Antibody variants against a DUF306 protein

An arginine sits in a loop of the DUF306 domain-containing protein from Prevotellaceae, followed directly by a methionine and a leucine. This loop and a nearby helix form most of the site facing our antibody Fv.

The target sequence is: MKKFIYFIPAFLLFFASCASTKSVYQLTGEWSVVNLNGQNITPSEATPYLGFDINENRLYGFTGCNRLTGNLDANKFLKGKAEFGHLATTRMLCQDDKFEQPFLEALNKVKTSEVNGEEILLKDEQGKVIITLKKKKADK

The starting Fv is: VH: QVQLVQSGAEVKKPGSSVKVSCKASGYNFDEYSIHWVRQAPGQGLEWIGVIAPGNGITAYNQKFKGRATITADKSTSTAYMELSSLRSEDTAVYYCARQHYFDPGLDLGLDVWGQGTLVTVSS VL: QIQLTQSPSSLSASVGDRVTITCSASSSVNFLYWYQQKPGKAPKAWIYKTSNLQSGVPSRFSGSGSGTDYTLTISSLQPEDFATYYCQQDFSRPTTFGGGTKVEIK

Modelled complex:
């Protein structure tokens, strides 16, 4: 029995890993809101975003005006369960705050998640997509 | 000590204006928003609006937009609320109250209130 | 705007009674705030972010709830608890208050 003939199991294990398990670290970084309640968002400095801090089990983000924080269970999130806990925000006032209230209201309705590479779909109790996220490019 | 001290009671005629002051002391004025809330005799609490003294941005309850003007003077740590075109329904105690606005860990709601300013509108 | 409905509007109870005040929001909020007001005085901050007691508030007070339904509970009513209690949301602008619950001691 030659050792190189059994290398096929290692190739199959690699292929199975690609097919069956997503790393929580694919969530790392910031994700822009590109669609909110069916309306596309034109990119700007007021564009809301979410960030995932895997090491701290923390959701963070920007409402278009205020910073927000919440809880994150990254393993459950990858399996499709979105549980952010009570979202805390700063209380700043902004001249352009049109996204803040709709975004926070949508976040309170999120129950499930679907992670598709560089896109995340956040869904309500009925399975309707209410927030679409795209991974942000790194800052220059 | 942290406190908000308001100007004294006022008696006004219908159609006139009133400007209530709220002087803050014992804390960094720029770190807290100032809210204005009124209470008609025997009634509940009604929010008028808010100012962030650091940047002067305001927000108003739509009910008062066009009649209420909220300002702040950082050099005197004083916020102001002016209500124009007064009616008898505007008879109320007017309160200022603070809320921390940029650190959620310091946000205790409307944690300190002024003593209130009675505004009486009568002919 | 989010309406807050408090129930009951008033109550009378004996010293030592457990008192529960409810606050129902017309749509979901993240936190609820409670204020105590005695006659002729400014409101006092009482409970912040649903369940956290302000400094100096006796431990017989508690707050709970989520979504649209929130409560303030006094586990053993004391004579000094005579006051009107207001709930507040600051999730959606304009911030709004409940209509108040007047607590009277028998």
């Amino acid at each position: 029995m030659k050792k190189f003939i059994y290398f096929i199991p290692a190739f199959l294990l690699f292929f199975a890993s690609c097919a069956s398990t997503k790393s929580v670290y694919q969530l790392t970084g910031e994700w822009s809101v590109v669609n909110l309640n069916g309306q596309n968002i034109t990119p700007s400095e007021a564009t809301p975003y979410l960030g995932f801090d895997i090491n701290e089990n923390r959701l963070y983000g920007f409402t278009g005006c205020n910073r927000l924080t919440g809880n994150l269970d990254a393993n459950k999130f990858l399996k499709g369960k979105a549980e952010f806990g009570h979202l805390a925000t700063t209380r700043m006032l902004c001249q352009d705050d049109k996204f803040e209230q709709p975004f926070l209201e949508a976040l309170n309705k999120v129950k499930t998640s679907e992670v598709n590479g560089e896109e995340i779909l956040l869904k309500d109790e009925q399975g309707k997509v209410i927030i679409t996220l795209k991974k942000k490019k790194a800052d220059k | 000590q942290v406190q908000l001290v308001q100007s004294g009671a006022e008696v006004k005629k219908p159609g006139s204006s009133v400007k209530v002051s709220c002087k803050a002391s014992g804390y960094n004025f720029d770190e807290y928003s100032i809210h204005w809330v009124r209470q008609a005799p025997g009634q509940g609490l009604e929010w008028i609006g808010v100012i962030a003294p650091g940047n002067g941005i305001t927000a108003y309850n739509q009910k008062f937009k066009g009649r209420a003007t909220i300002t702040a003077d950082k050099s005197t740590s004083t916020a102001y609320m002016e209500l124009s075109s007064l009616r008898s329904e505007d008879t109320a105690v007017y309160y200022c109250a603070r809320q921390h606005y940029f650190d959620p860990g310091l946000d205790l709601g409307l944690d300190v209130w002024g003593q209130g300013t009675l505004v009486t509108v009568s002919s | 705007q989010i309406q807050l409905t408090q129930s009951p509007s008033s109550l009378s109870a004996s010293v030592g009674d457990r008192v529960t005040i409810t606050c129902s929001a017309s749509s979901s909020v993240n936190f609820l705030y409670w204020y105590q007001q005695k006659p002729g005085k400014a409101p006092k901050a009482w409970i912040y972010k649903t369940s956290n007691l302000q400094s100096g508030v006796p431990s017989r007070f508690s707050g709970s709830g989520s979504g649209t339904d929130y409560t303030l509970t006094i586990s053993s009513l004391q004579p000094e608890d005579f006051a009107t209690y207001y709930c507040q949301q600051d999730f959606s602008r304009p911030t709004t208050f409940g209509g108040g619950t007047k607590v009277e001691i028998k």

Every structure and every effect on binding here is computed, not measured. The prefixes H: and L: mark the antibody's heavy and light chains, target residues have no prefix, and numbering runs sequentially along each chain.

The first trial changes H:Ile51 to Leu, H:Tyr101 to Trp and L:Phe91 to Leu. The isoleucine grazes Leu93, the tyrosine lies against Arg91 and Met92 and bonds to both backbone to backbone, and the phenylalanine covers Leu104, Glu105 and Asn108 on the helix. For this variant, the predicted strength of binding persists, so the start remains the baseline. The tryptophan loses the bond to Met92 and L:Leu91 reaches only Leu104, while H:Gln99 settles against Arg91. Gains and losses may cancel.

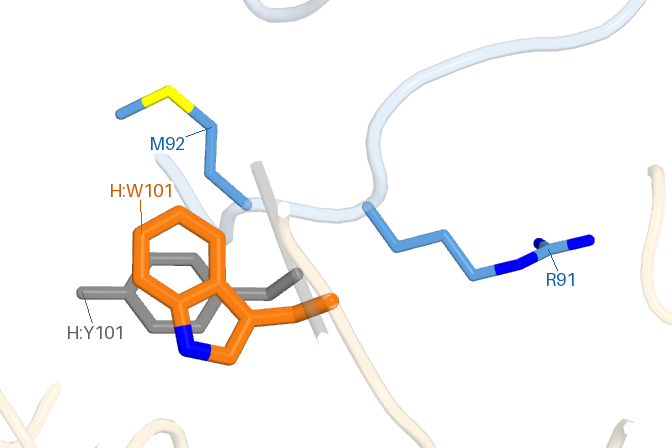
H:Tyr101 to Trp beside Arg91 and Met92, with the old side chain gray, the new one orange and target residues blue. In every panel, a dashed line is a polar contact in that particular model; the discussion ignores those that don't recur across predictions.

The second trial changes L:Leu32 to Met and L:Thr95 to Tyr, where neither residue has a steady target contact. Given these replacements, the model expects improved binding, and both enter the baseline. The new residues make no steady contact either, and H:Ile57 slips off Gln95, so the contacts do not explain the gain.

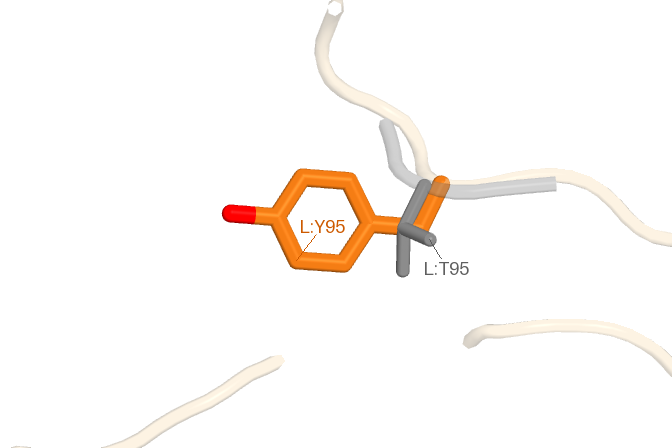
L:Thr95 to Tyr, with no target residue near enough to draw.

The third trial takes H:Ala59 to Ile, at a position just brushing Leu93. Binding drops, per the model, and the alanine stays. The isoleucine does pack against Leu93, so perhaps its bulk disturbs the fit of the surrounding loop.

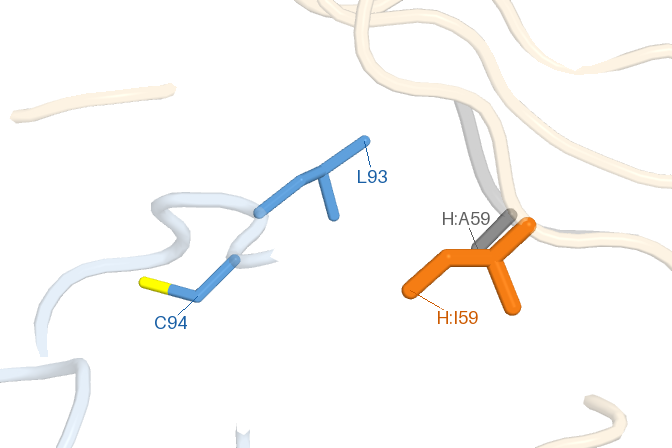
H:Ala59 to Ile beside Leu93 and Cys94.

The fourth trial pairs H:Asn55 to Ile with L:Asp90 to Glu. The asparagine skims Leu93, while the aspartate holds Arg91 through a salt bridge and a hydrogen bond from its own backbone. Per the model, the pair probably lowers affinity greatly, and it is set aside. Glutamate keeps the salt bridge but loses the backbone bond. L:Tyr33 also lets go of Arg91, H:Pro104 of Thr89 and L:Asn30 of Asn108, although L:Phe91 and L:Ser92 gain helix contacts. The longer acid may displace the arginine, but its effect is not isolated.

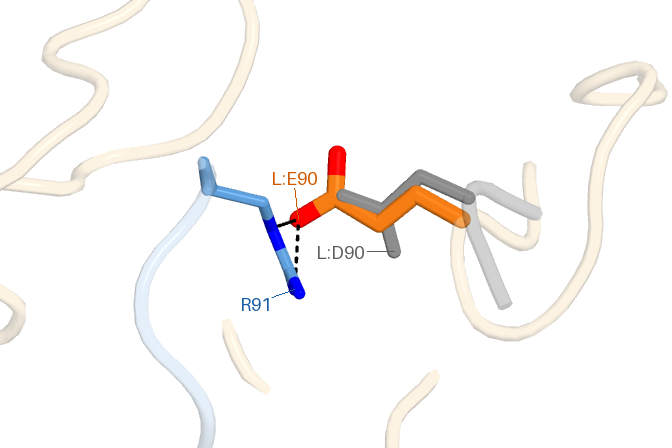
L:Asp90 to Glu beside Arg91.

The fifth trial combines H:Thr58 to Leu, H:Tyr101 to Phe and L:Phe91 to Leu. The threonine grazes Leu93, the tyrosine engages Arg91 and Met92, and L:Phe91 rests on Leu104 and Glu105. Owing to these replacements, the modelled complex weakens sharply, and none is kept. The model cannot place the antibody reliably, leaving no contacts from which to assign blame.

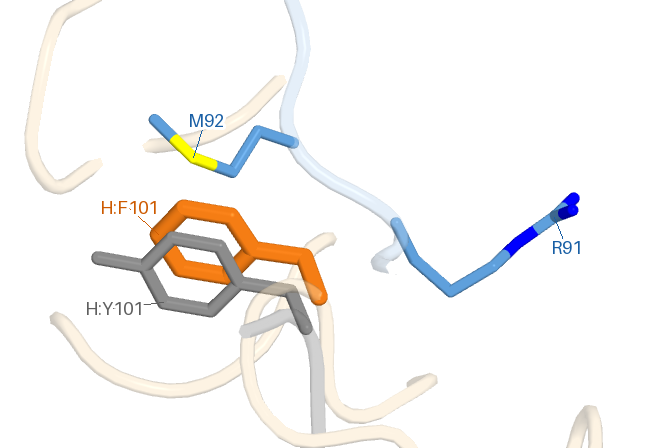
H:Tyr101 to Phe beside Arg91 and Met92.

The sixth trial changes H:Phe102 to His, where the ring lightly touches Arg67, Thr90 and Met92. For this variant, predicted binding stays about level, and the baseline stands. Histidine still brushes Thr90 and Met92, and H:Ile57 regains Gln95. So loose a contact seems to accept either ring.

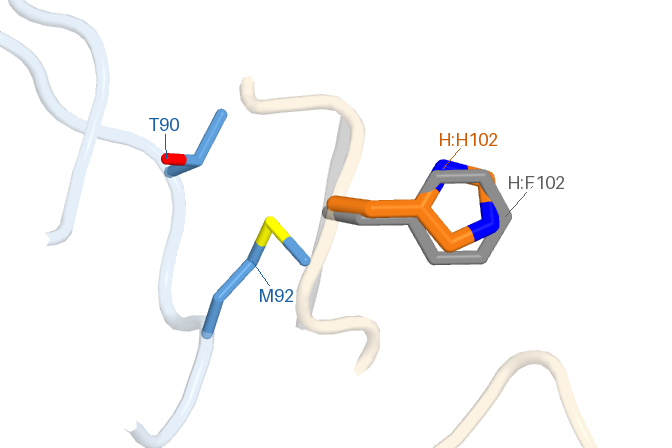
H:Phe102 to His beside Thr90 and Met92.

The seventh trial brings together H:Gln99 to Pro, L:Asp90 to Glu and L:Phe91 to Leu. The glutamine grazes Arg91, the aspartate pairs with it, and the phenylalanine lies on the helix. Given this set, the model expects greatly diminished binding, and the baseline is unchanged. No dependable pose emerges. Both variants carrying L:Glu90 fare badly, which casts suspicion on it, though proline could also distort the heavy chain's third loop.

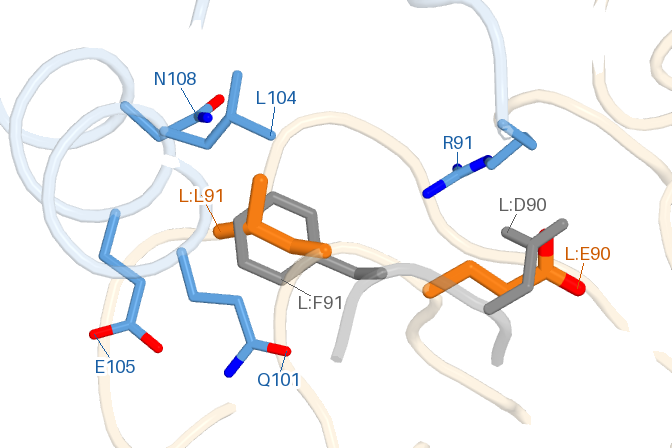
L:Phe91 to Leu and L:Asp90 to Glu, with Arg91, Gln101, Leu104, Glu105 and Asn108.

The eighth trial tries H:Tyr101 to Phe alone, at the contact with Arg91 and Met92. Binding holds steady, per the model, and tyrosine is retained. Phenylalanine preserves the packing and backbone bonds, and H:Ile57 again picks up Gln95. The hydroxyl appears dispensable, so the fifth trial's loss probably comes from its other replacements or from the combination.

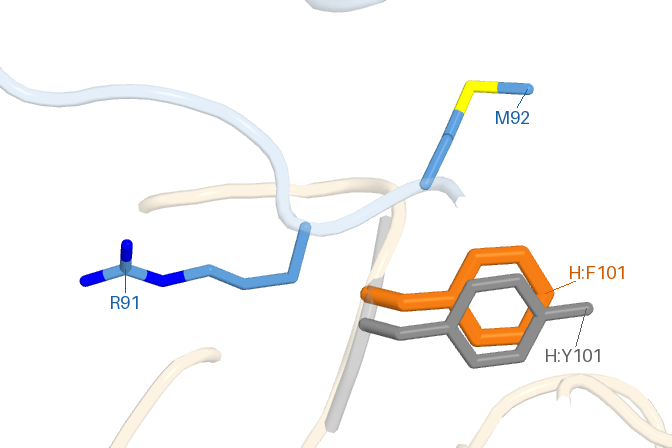
H:Tyr101 to Phe, shown with Arg91 and Met92.

The ninth trial changes L:Asn30 to Thr. The asparagine's backbone bonds to His86, and its side chain to Asn108 and the backbone of Leu87. Per the model, this probably lowers affinity, so asparagine stays. Threonine keeps the His86 bond but trades the side-chain bonds for packing against His86 and Leu87. L:Ser28 and L:Phe91 take up contact with Asn108, apparently without making up for an amide that bridges the target's loop and helix.

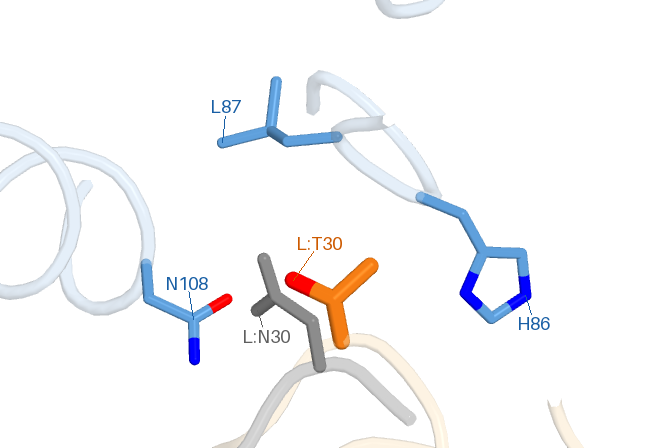
L:Asn30 to Thr among His86, Leu87 and Asn108.

The tenth trial takes L:Arg93 to Lys, at a salt bridge with Asp97. With this replacement, the modelled complex stays about as strong as before, and the baseline keeps arginine. Lysine loses the bridge and merely grazes the target's Leu93, suggesting that this charge pair contributes little.

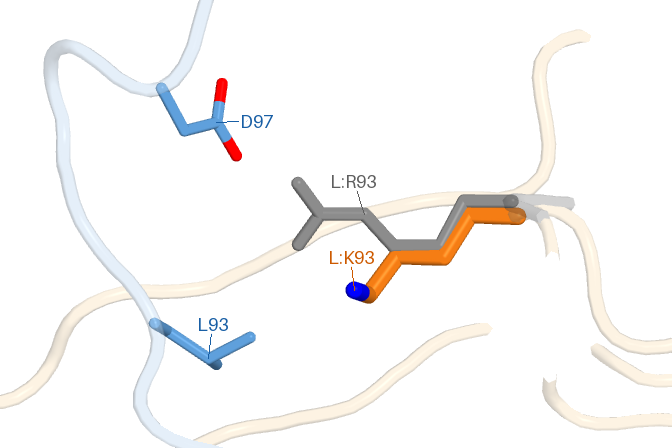
L:Arg93 to Lys beside the target's Leu93 and Asp97.

The eleventh trial changes H:Asp107 to Trp and L:Asp90 to Lys. Both aspartates form salt bridges with Arg91. For this variant, the predicted strength of binding shrinks drastically, and it is discarded. There is no trustworthy pose to inspect, but removing both acids and setting a positive charge beside the arginine is a likely cause.

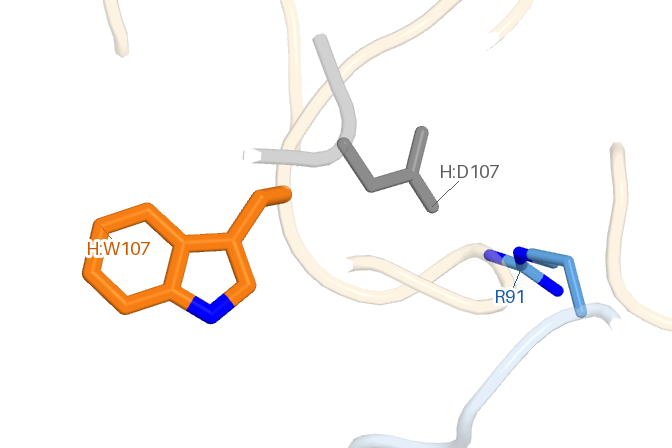
H:Asp107 to Trp near Arg91, with the variant laid onto the baseline's pose.

The twelfth trial combines H:Asn55 to Thr, H:Tyr101 to Trp and H:Pro104 to Thr. The asparagine skims Leu93, the tyrosine lies along Arg91 and Met92, and the proline rests on Thr89 and Thr90. Given these replacements, the model expects improved binding, and all three join the baseline. H:Thr104 extends its packing to Ala88, H:Thr55 has no steady contact, and the tryptophan keeps the tyrosine's contacts except the bond to Met92. The broader fit of H:Thr104 may help, but no variant isolates it.

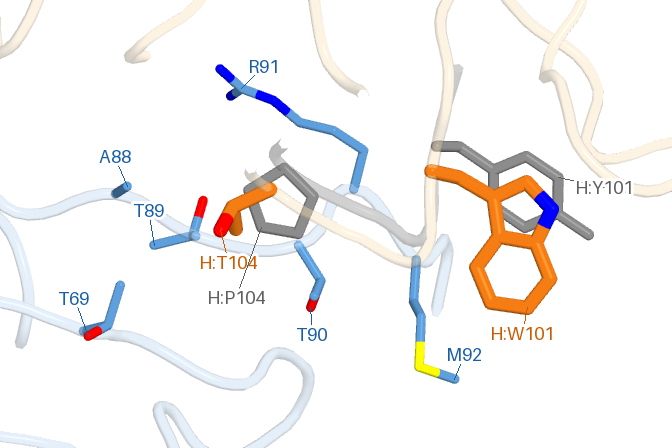
H:Tyr101 to Trp and H:Pro104 to Thr, with Thr69 and the stretch from Ala88 to Met92.

The thirteenth trial changes H:Trp101 to Ile. The tryptophan leans on Arg91 and Met92 and shares a backbone bond with the arginine. Binding rises, per the model, and isoleucine is carried forward. It keeps that bond and the Met92 packing, while H:Gln99 now lies against Arg91 and H:Phe102 against Met92. A compact hydrophobic side chain probably lets these neighbours close in.

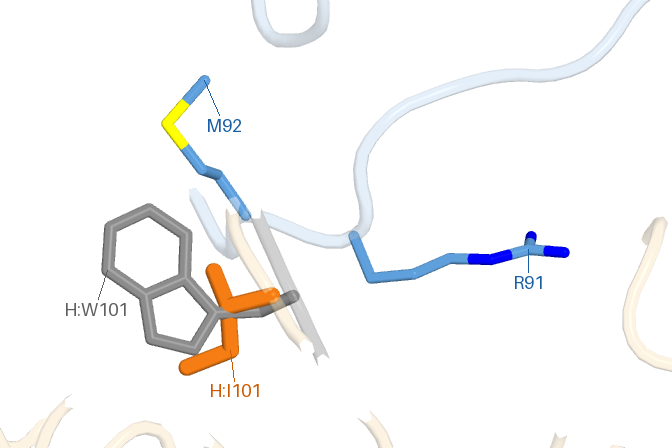
H:Trp101 to Ile beside Arg91 and Met92.

The fourteenth trial makes H:Ala52 to Trp, H:Ile57 to Asp and L:Tyr95 to Glu. The alanine sits against Leu93, the isoleucine spans Leu93, Cys94 and Gln95, and the tyrosine brushes Arg91. Owing to these replacements, the predicted complex weakens severely, and all are dropped. The model finds no convincing pose. Crowding Leu93 and putting charge into its hydrophobic surroundings are plausible causes, though losing the tyrosine may matter too.

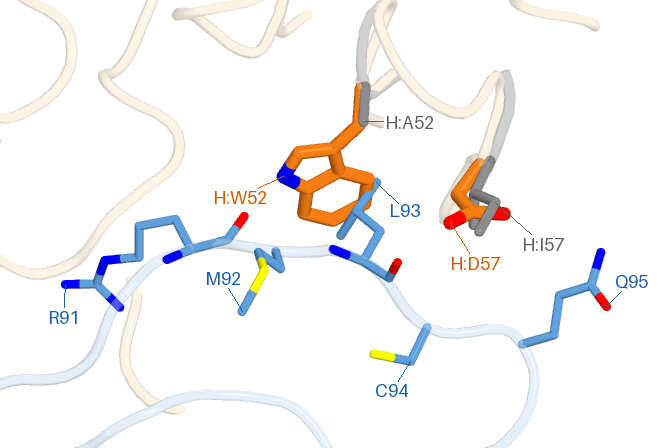
H:Ile57 to Asp and H:Ala52 to Trp near Arg91 through Gln95, with the variant laid onto the baseline's pose.

The fifteenth trial changes H:Thr58 to Val, at the fringe of Leu93. For this variant, the predicted strength of binding persists, and threonine remains. Valine touches Leu93 just as lightly, consistent with its similar size and branching.

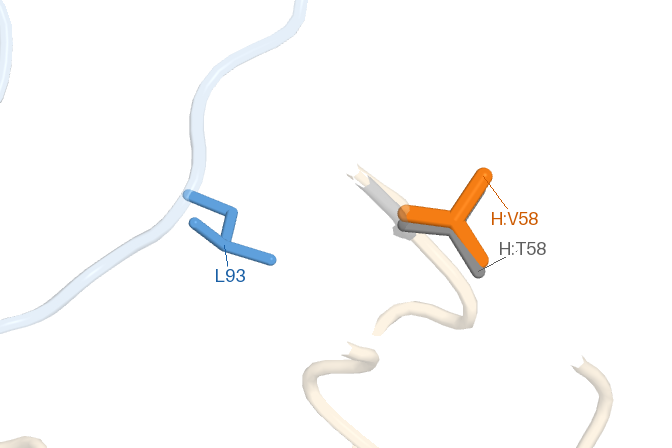
H:Thr58 to Val beside Leu93.

The best design is therefore that of the thirteenth trial, which has a confidently modelled interface and is predicted to bind far better than the start. It carries H:Thr55, H:Ile101, H:Thr104, L:Met32 and L:Tyr95.

Its sequence is: VH: QVQLVQSGAEVKKPGSSVKVSCKASGYNFDEYSIHWVRQAPGQGLEWIGVIAPGTGITAYNQKFKGRATITADKSTSTAYMELSSLRSEDTAVYYCARQHIFDTGLDLGLDVWGQGTLVTVSS VL: QIQLTQSPSSLSASVGDRVTITCSASSSVNFMYWYQQKPGKAPKAWIYKTSNLQSGVPSRFSGSGSGTDYTLTISSLQPEDFATYYCQQDFSRPYTFGGGTKVEIK

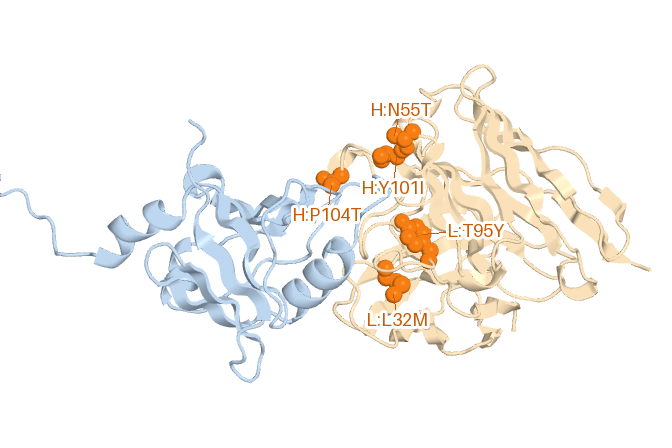
The whole final complex, with the target pale blue, the antibody pale orange and side chains that differ from the start as orange spheres.

The predictions favor a binder built around Arg91, with short acids at L:Asp90 and H:Asp107, a hydrogen bond from L:Tyr33, and a backbone bond from H:Ile101, whose compact side chain suits Met92. They favor modest hydrophobic residues around Leu93, namely H:Val50, H:Ala52 and H:Ile57, and the amide of L:Asn30 between loop and helix. H:Thr104 and L:Phe31 cover the stretch from His86 to Thr90, and L:Phe91 covers the helix, though their separate contributions are untested. L:Met32 and L:Tyr95 help as a pair, for no visible reason.

There is latitude for similar side chains at H:Thr58, H:Phe102 and L:Arg93. The predictions disfavor bulk at H:Ala59 and loss of the L:Asn30 amide. On the evidence of combined replacements, they also argue against lengthening or removing the acids around Arg91, and against bringing large or charged side chains up to Leu93.